Fitting a nanobody to a BrnT family toxin

How can a binder cover an oily patch while also satisfying the charges around it? This site on a BrnT family toxin from Actinomycetes poses that problem. Its strands expose valine, leucine and alanine beside arginine and glutamate, and a neighbouring helix adds more polar side chains. The structures and binding effects described here are inferred by computation, not observed.

Target sequence: MDETYRFDDESYRHLGAAGVGWQSALDVLHARPRLRQHLGGVLRVAAADRDGRWLTVALVEEGDDGYLVVSARDLSDAERATVRRLIGEGGSA

Starting nanobody: QLQLVESGGGLVQAGGSMRLSCAASRNLSIYWVGWHRQAPGKQRELVAKIVRNIINYADSVKGRFTISRDNTKNTVYLQMNSLKVEDTAVYYCAALDVLDLDYYWGQGTQVTVSS

Modelled complex:
């Protein structure tokens, strides 16, 4: 089953406040490779968008294989280095 | 830093009701917010949590407790009905920052249910 990602009005508001467009968030969610982290119904996905901006997108489970986008932010330099190493893009920063 | 302050605890007889409040120093919309409790000699356990319209309850409180939020007051509530002696505990408000996966905790409020 394919995952579905939902945006509501609060999703757009929080992304806007963080300076992240919904298209950049979707780029990260569909990126391959990407880092996925699950904790108790929270999904966090880290990757670069198509412009090379490294982001983490936070989502929460909404039953039926759905995820609601909560917000996103830029990765710190340290986080970016860690994510790049874990997803196999190391050395070519 | 996010600060959380619980209120509303106290002494109540079994079968009674009580409402706890958790006031936040800023908007909670990006936080998964919940109530945990710790009875004497026991581990802290999740009671209820809420983010947006997504709500989860521990089995032991389902049907008796209701979590809700008021975004205009940066406050999350726990309505506790049909209280039992075993609900006696310190109740803590907690918020999980979903972006950083960090928890923030209040100081706790005592709830004592007497028979």

Numbering runs sequentially along each chain and follows no antibody scheme. Of the nanobody's binding loops, CDR1 reaches the target's helix at His14, CDR2 pairs Arg52 with target Asp8 and Glu10, and CDR3 lies across the strands. Each substitution is made in the binder, on the best design so far, and judged against that design.

Hypothetically, would L99F make this binder worse at binding the target or better?

Prediction: Worse. In CDR3, Leu99 rests against target Ala58, Ser71, Ala72 and Arg73, and forms backbone hydrogen bonds with Arg44 and Arg73. Phenylalanine also reaches target Thr56, but the bond to Arg73 disappears and binder Val98 loses target Val70. The ring may displace the loop, and Leu99 stays.

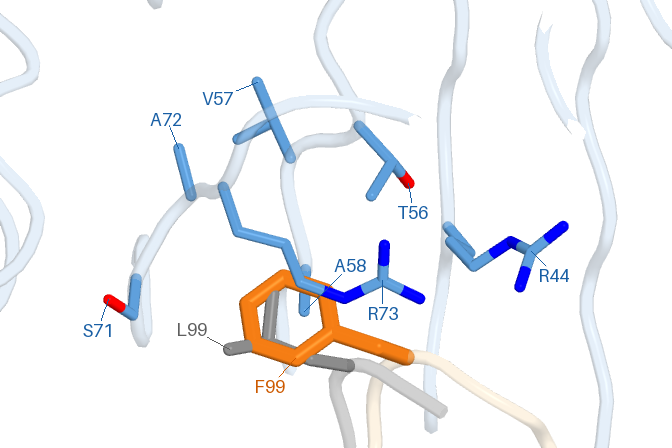
L99F, with the old side chain gray, the new one orange and target residues, including Arg44, Ala58 and Arg73, blue. Each close-up shows one of several predicted models, with close polar atoms joined by dashes; some don't hold up in repeat predictions, and the text doesn't count them.

Does L101F hurt or help binding to the target?

Prediction: It helps. Leu101 in CDR3 leans only on target Arg44, whereas phenylalanine also covers Gln37, His38, Leu39 and Val42. A broad, flat ring probably suits this stretch of strand surface. L101F is carried forward.

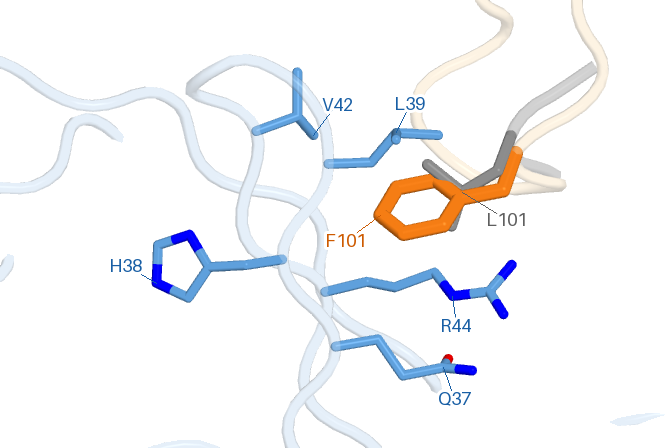
L101F beside target Gln37, His38, Leu39, Val42 and Arg44.

How would you describe the impact of F101T on binding?

Prediction: Negative, most likely. Threonine only grazes target Leu39 and Arg44, apparently too small to span the patch. Binder Lys49 also loses its hydrogen bond to the backbone of target Gly40, and binder Leu96 parts from target Leu39. Phe101 stays.

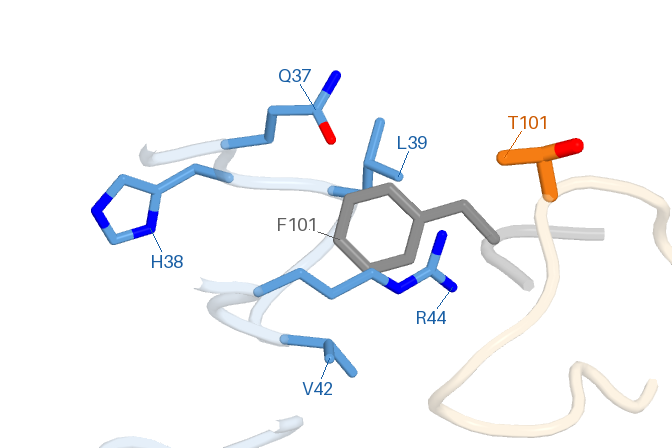
F101T with target Gln37, His38, Leu39, Val42 and Arg44.

If we introduce S29D, should we expect the binder to improve?

Prediction: No, expect no meaningful change. Ser29 in CDR1 just brushes target His14. Aspartate sits more closely against that histidine without evident benefit, so serine remains.

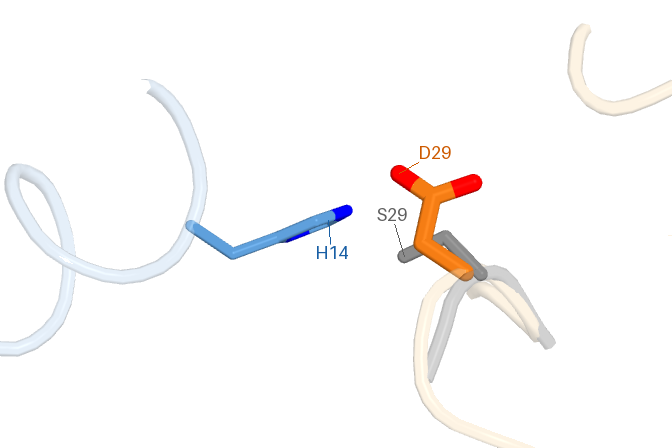
S29D next to target His14.

Would D100Q make the nanobody a worse binder or a better one?

Prediction: Worse. Asp100 in CDR3 forms a salt bridge with target Arg73 and a backbone hydrogen bond with Arg44. Neutral glutamine still touches Arg73 but makes neither interaction, which suggests that the negative charge is useful here. Asp100 is kept.

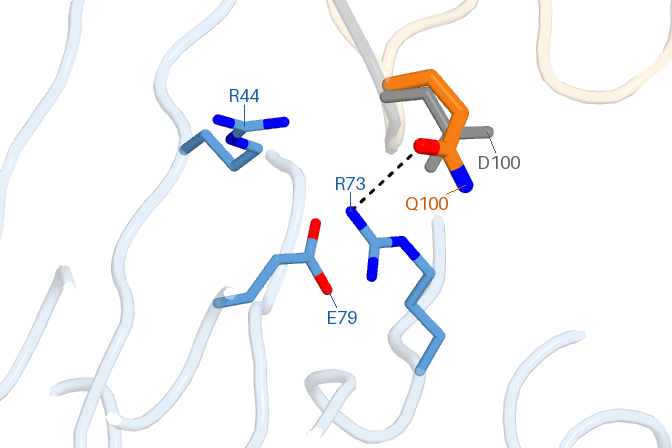
D100Q with target Arg44, Arg73 and Glu79.

Would you say F101I hurts or helps binding?

Prediction: It hurts, by a wide margin. Isoleucine keeps target Leu39, Val42 and Arg44 but gives up Gln37 and His38. Binder Trp32 and Lys49 lose their hydrogen bonds to the backbone of target Gly40, and binder Leu96 leaves target Leu39. Being hydrophobic seems insufficient here, and Phe101 stays.

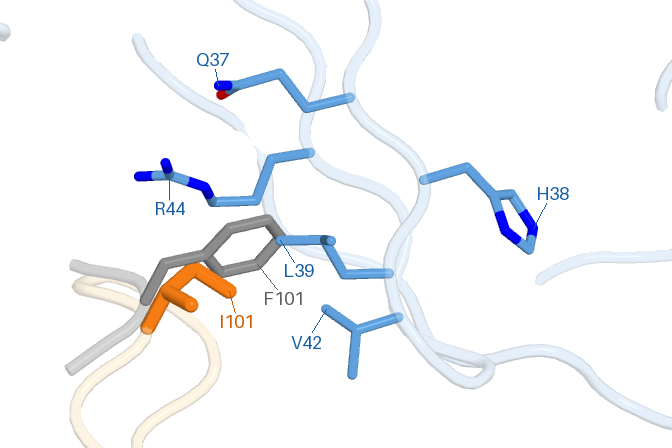
F101I among target Gln37, His38, Leu39, Val42 and Arg44.

What impact should V98Y have on binding?

Prediction: Strongly negative, most likely. Val98 in CDR3 nestles among target Val42, Ala58 and Val70. With tyrosine, the modelled arrangement is too uncertain to read contacts from. A large, polar-tipped ring may not fit this nonpolar spot, though that is conjecture. Valine is retained.

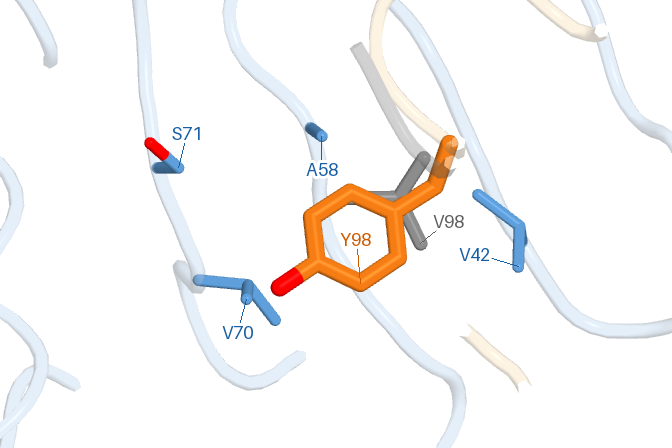
V98Y with target Val42, Ala58, Val70 and Ser71.

Should we expect I30L to improve the binder?

Prediction: Yes, improvement is expected. Ile30 in CDR1 contacts target His14 and Val70, while leucine, the same size but branched farther from the backbone, keeps only His14. The contacts do not explain the gain. I30L joins L101F in the best design so far.

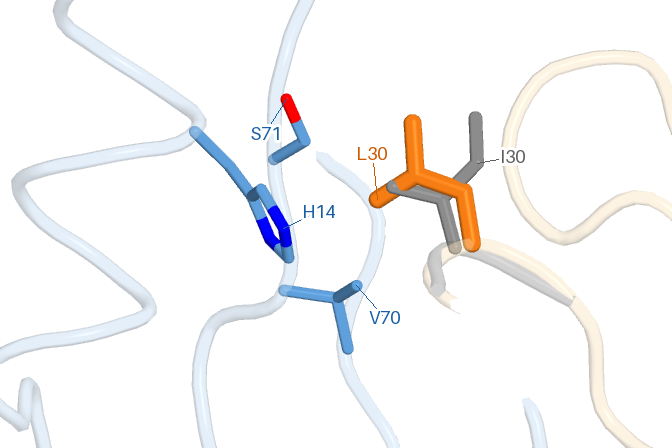
I30L near target His14, Val70 and Ser71.

With Leu30 now beside it, would S29D make binding worse or better?

Prediction: Neither better nor worse. Serine skims target Glu10 and His14, and aspartate skims Arg13 and His14. Neither engages the helix firmly, and Ser29 remains.

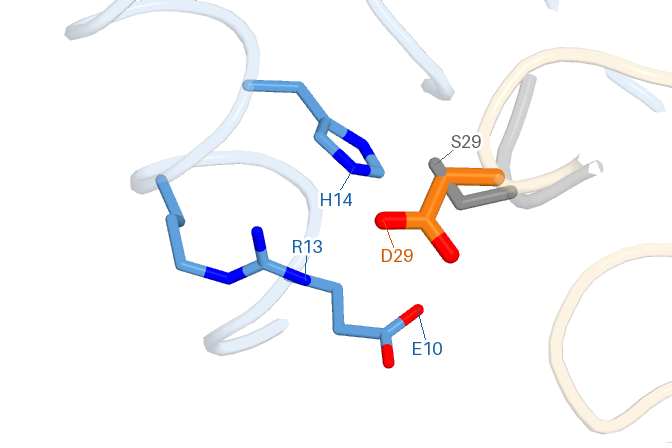
S29D near target Glu10, Arg13 and His14.

Does W32I hurt or help the nanobody's binding?

Prediction: Neither. Trp32 in CDR1 hydrogen-bonds to the backbone of target Gly40 and lies against Val42. Isoleucine cannot make that bond but touches target Gly41, Val42 and Val60, while binder Leu99 loses target Ala58. Gains and losses may cancel, and the substitution is not adopted.

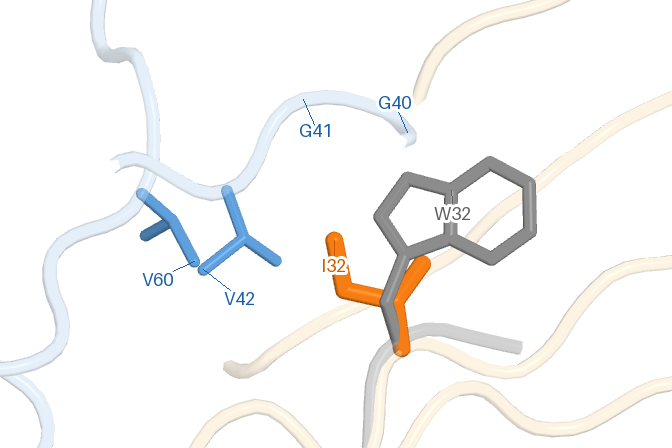
W32I with target Gly40, Gly41, Val42 and Val60.

How would you describe the effect of W32V on binding?

Prediction: Positive, most likely. Valine also gives up the hydrogen bond, and only lightly meets target Gly40, Val42 and Val60. Binder Leu99 again loses target Ala58, but binder Leu96 now reaches target Gly40. A side chain smaller than either tryptophan or isoleucine may let its neighbours settle closer. W32V is carried forward with I30L/L101F.

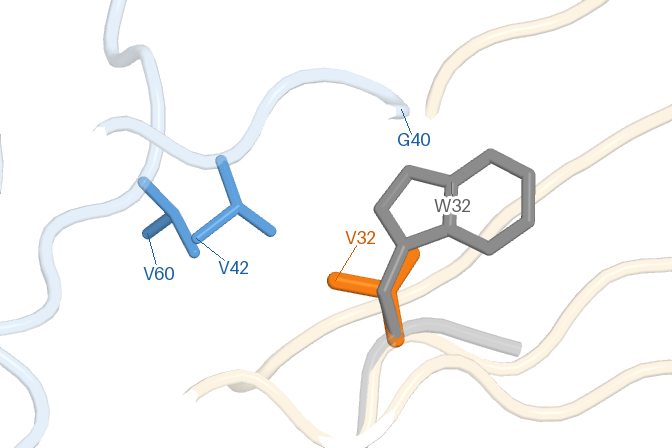
W32V with target Gly40, Val42 and Val60.

If we introduce L96Q, should binding improve?

Prediction: No, expect a steep decline. Leu96 in CDR3 presses against target Leu39 and Gly40, whereas glutamine scarcely reaches them or Val42. Binder Phe101 loses target His38 and binder Tyr103 loses target Leu39, although binder Leu99 regains target Ala58. A polar amide probably disrupts this nonpolar cluster. Leu96 stays.

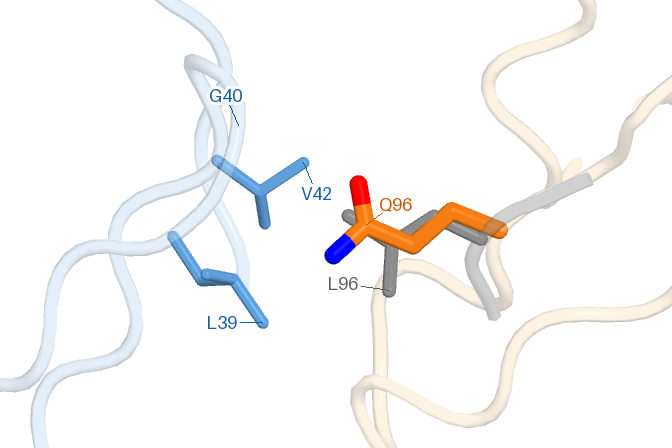
L96Q beside target Leu39, Gly40 and Val42.

Hypothetically, would F101T make binding worse or better now that Leu30 and Val32 are present?

Prediction: Worse. Of the patch under the ring, threonine keeps only target Leu39. The backbone hydrogen bonding to target Arg44 moves from binder Leu99 to Val98 and Asp100. Binder Asp100 loses its salt bridge, and binder Arg52 its hydrogen bond to the backbone of target Val69. The ring may help position the loop, and it stays.

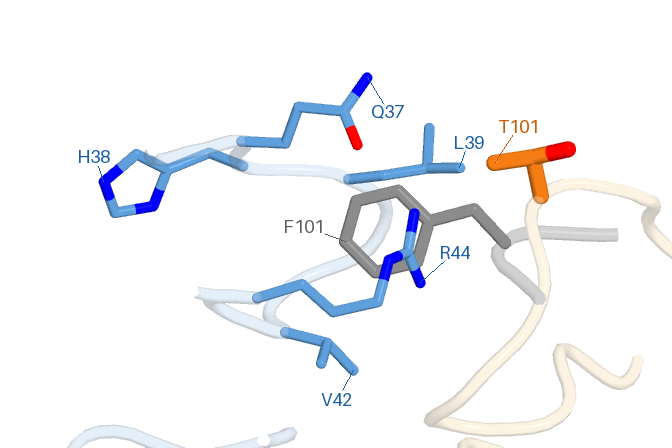
F101T beside target Gln37, His38, Leu39, Val42 and Arg44.

Would you say L99I hurts or helps binding?

Prediction: It hurts. Isoleucine trades target Ser71 for Thr56 and keeps the backbone hydrogen bond with Arg44, but loses the one with Arg73. Phenylalanine loses that same bond, so leucine's shape may be what aligns the backbone. Leu99 is kept.

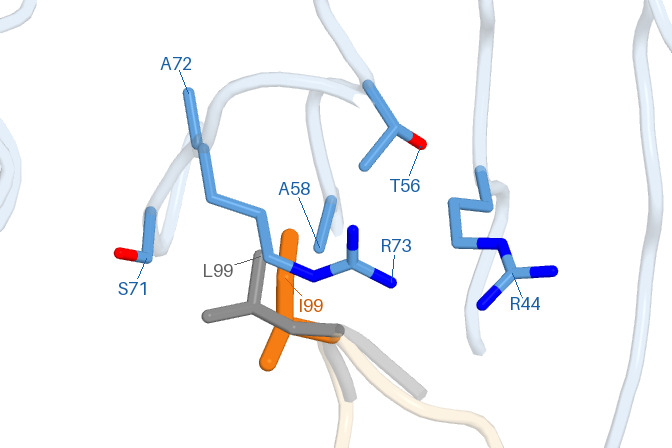
L99I with target Arg44, Thr56, Ser71 and Arg73.

What impact would S29D have on binding with Val32 also in place?

Prediction: Negligible, most likely. Serine makes glancing contact with target His14 and Val70. Aspartate rests on His14 and forms a salt bridge with target Arg13, but also approaches the negative Glu10. Attraction and repulsion may offset each other, and Ser29 stays.

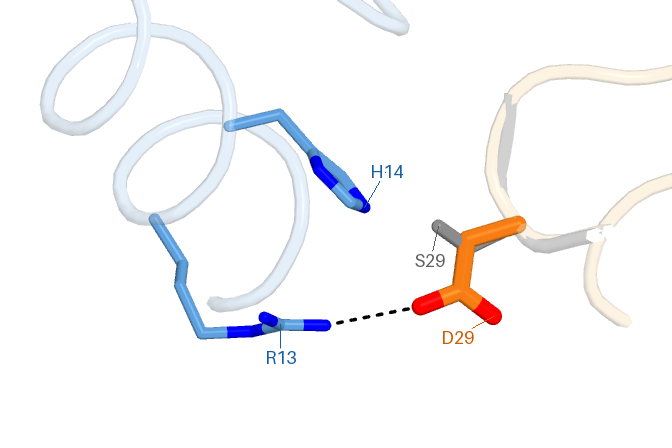
S29D beside target Arg13 and His14.

If we introduce F101E, should we expect the binder to improve?

Prediction: No, expect a decline. Glutamate could in principle pair with target Arg44, but of the ring's partners it contacts only Leu39. The backbone bonds to Arg44 shift as they do with threonine, binder Asp100 loses its salt bridge to target Arg73, and binder Tyr103 leaves target Leu39. Charge appears to be a poor replacement for aromatic surface, and Phe101 stays.

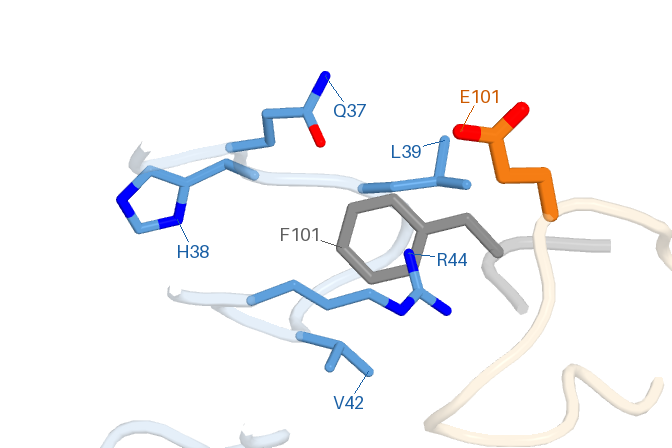
F101E with target Gln37, His38, Leu39, Val42 and Arg44.

The best design overall carries I30L/W32V/L101F. It is predicted to bind far better than the starting nanobody, and its interface is modelled with confidence.

Final sequence: QLQLVESGGGLVQAGGSMRLSCAASRNLSLYVVGWHRQAPGKQRELVAKIVRNIINYADSVKGRFTISRDNTKNTVYLQMNSLKVEDTAVYYCAALDVLDFDYYWGQGTQVTVSS

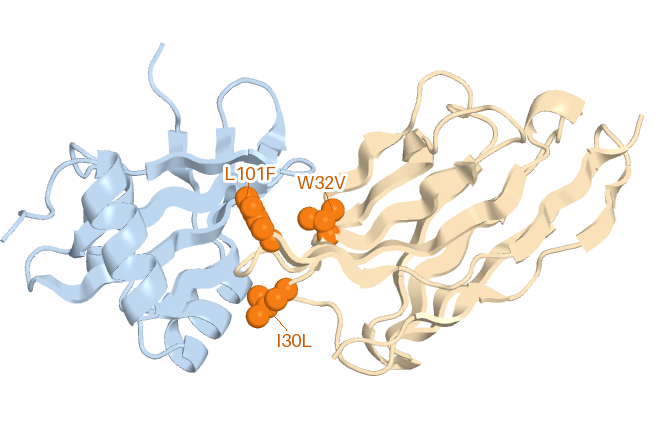
The whole final complex, with the target pale blue, the binder pale orange and the I30L/W32V/L101F side chains as orange spheres.

The predictions favor a binder whose CDR3 fits the target's strands closely. That means an aromatic Phe101 over the patch around target Leu39, a nonpolar Leu96 nearby, and a compact Val98 among target Val42, Ala58 and Val70. Binder Leu99 and a negative Asp100 engage the target's arginines through backbone hydrogen bonds and a salt bridge. In CDR1, leucine is preferred at 30 and a small valine at 32, while aspartate at 29 adds nothing. CDR2 supplies Lys49 for the backbone of target Gly40 and Arg52 for target Asp8 and Glu10, though no design tests their importance. The changes to avoid, by these predictions, are removing the ring at 101, making 96 polar, adding bulk at 98, reshaping the leucine at 99 and neutralizing 100.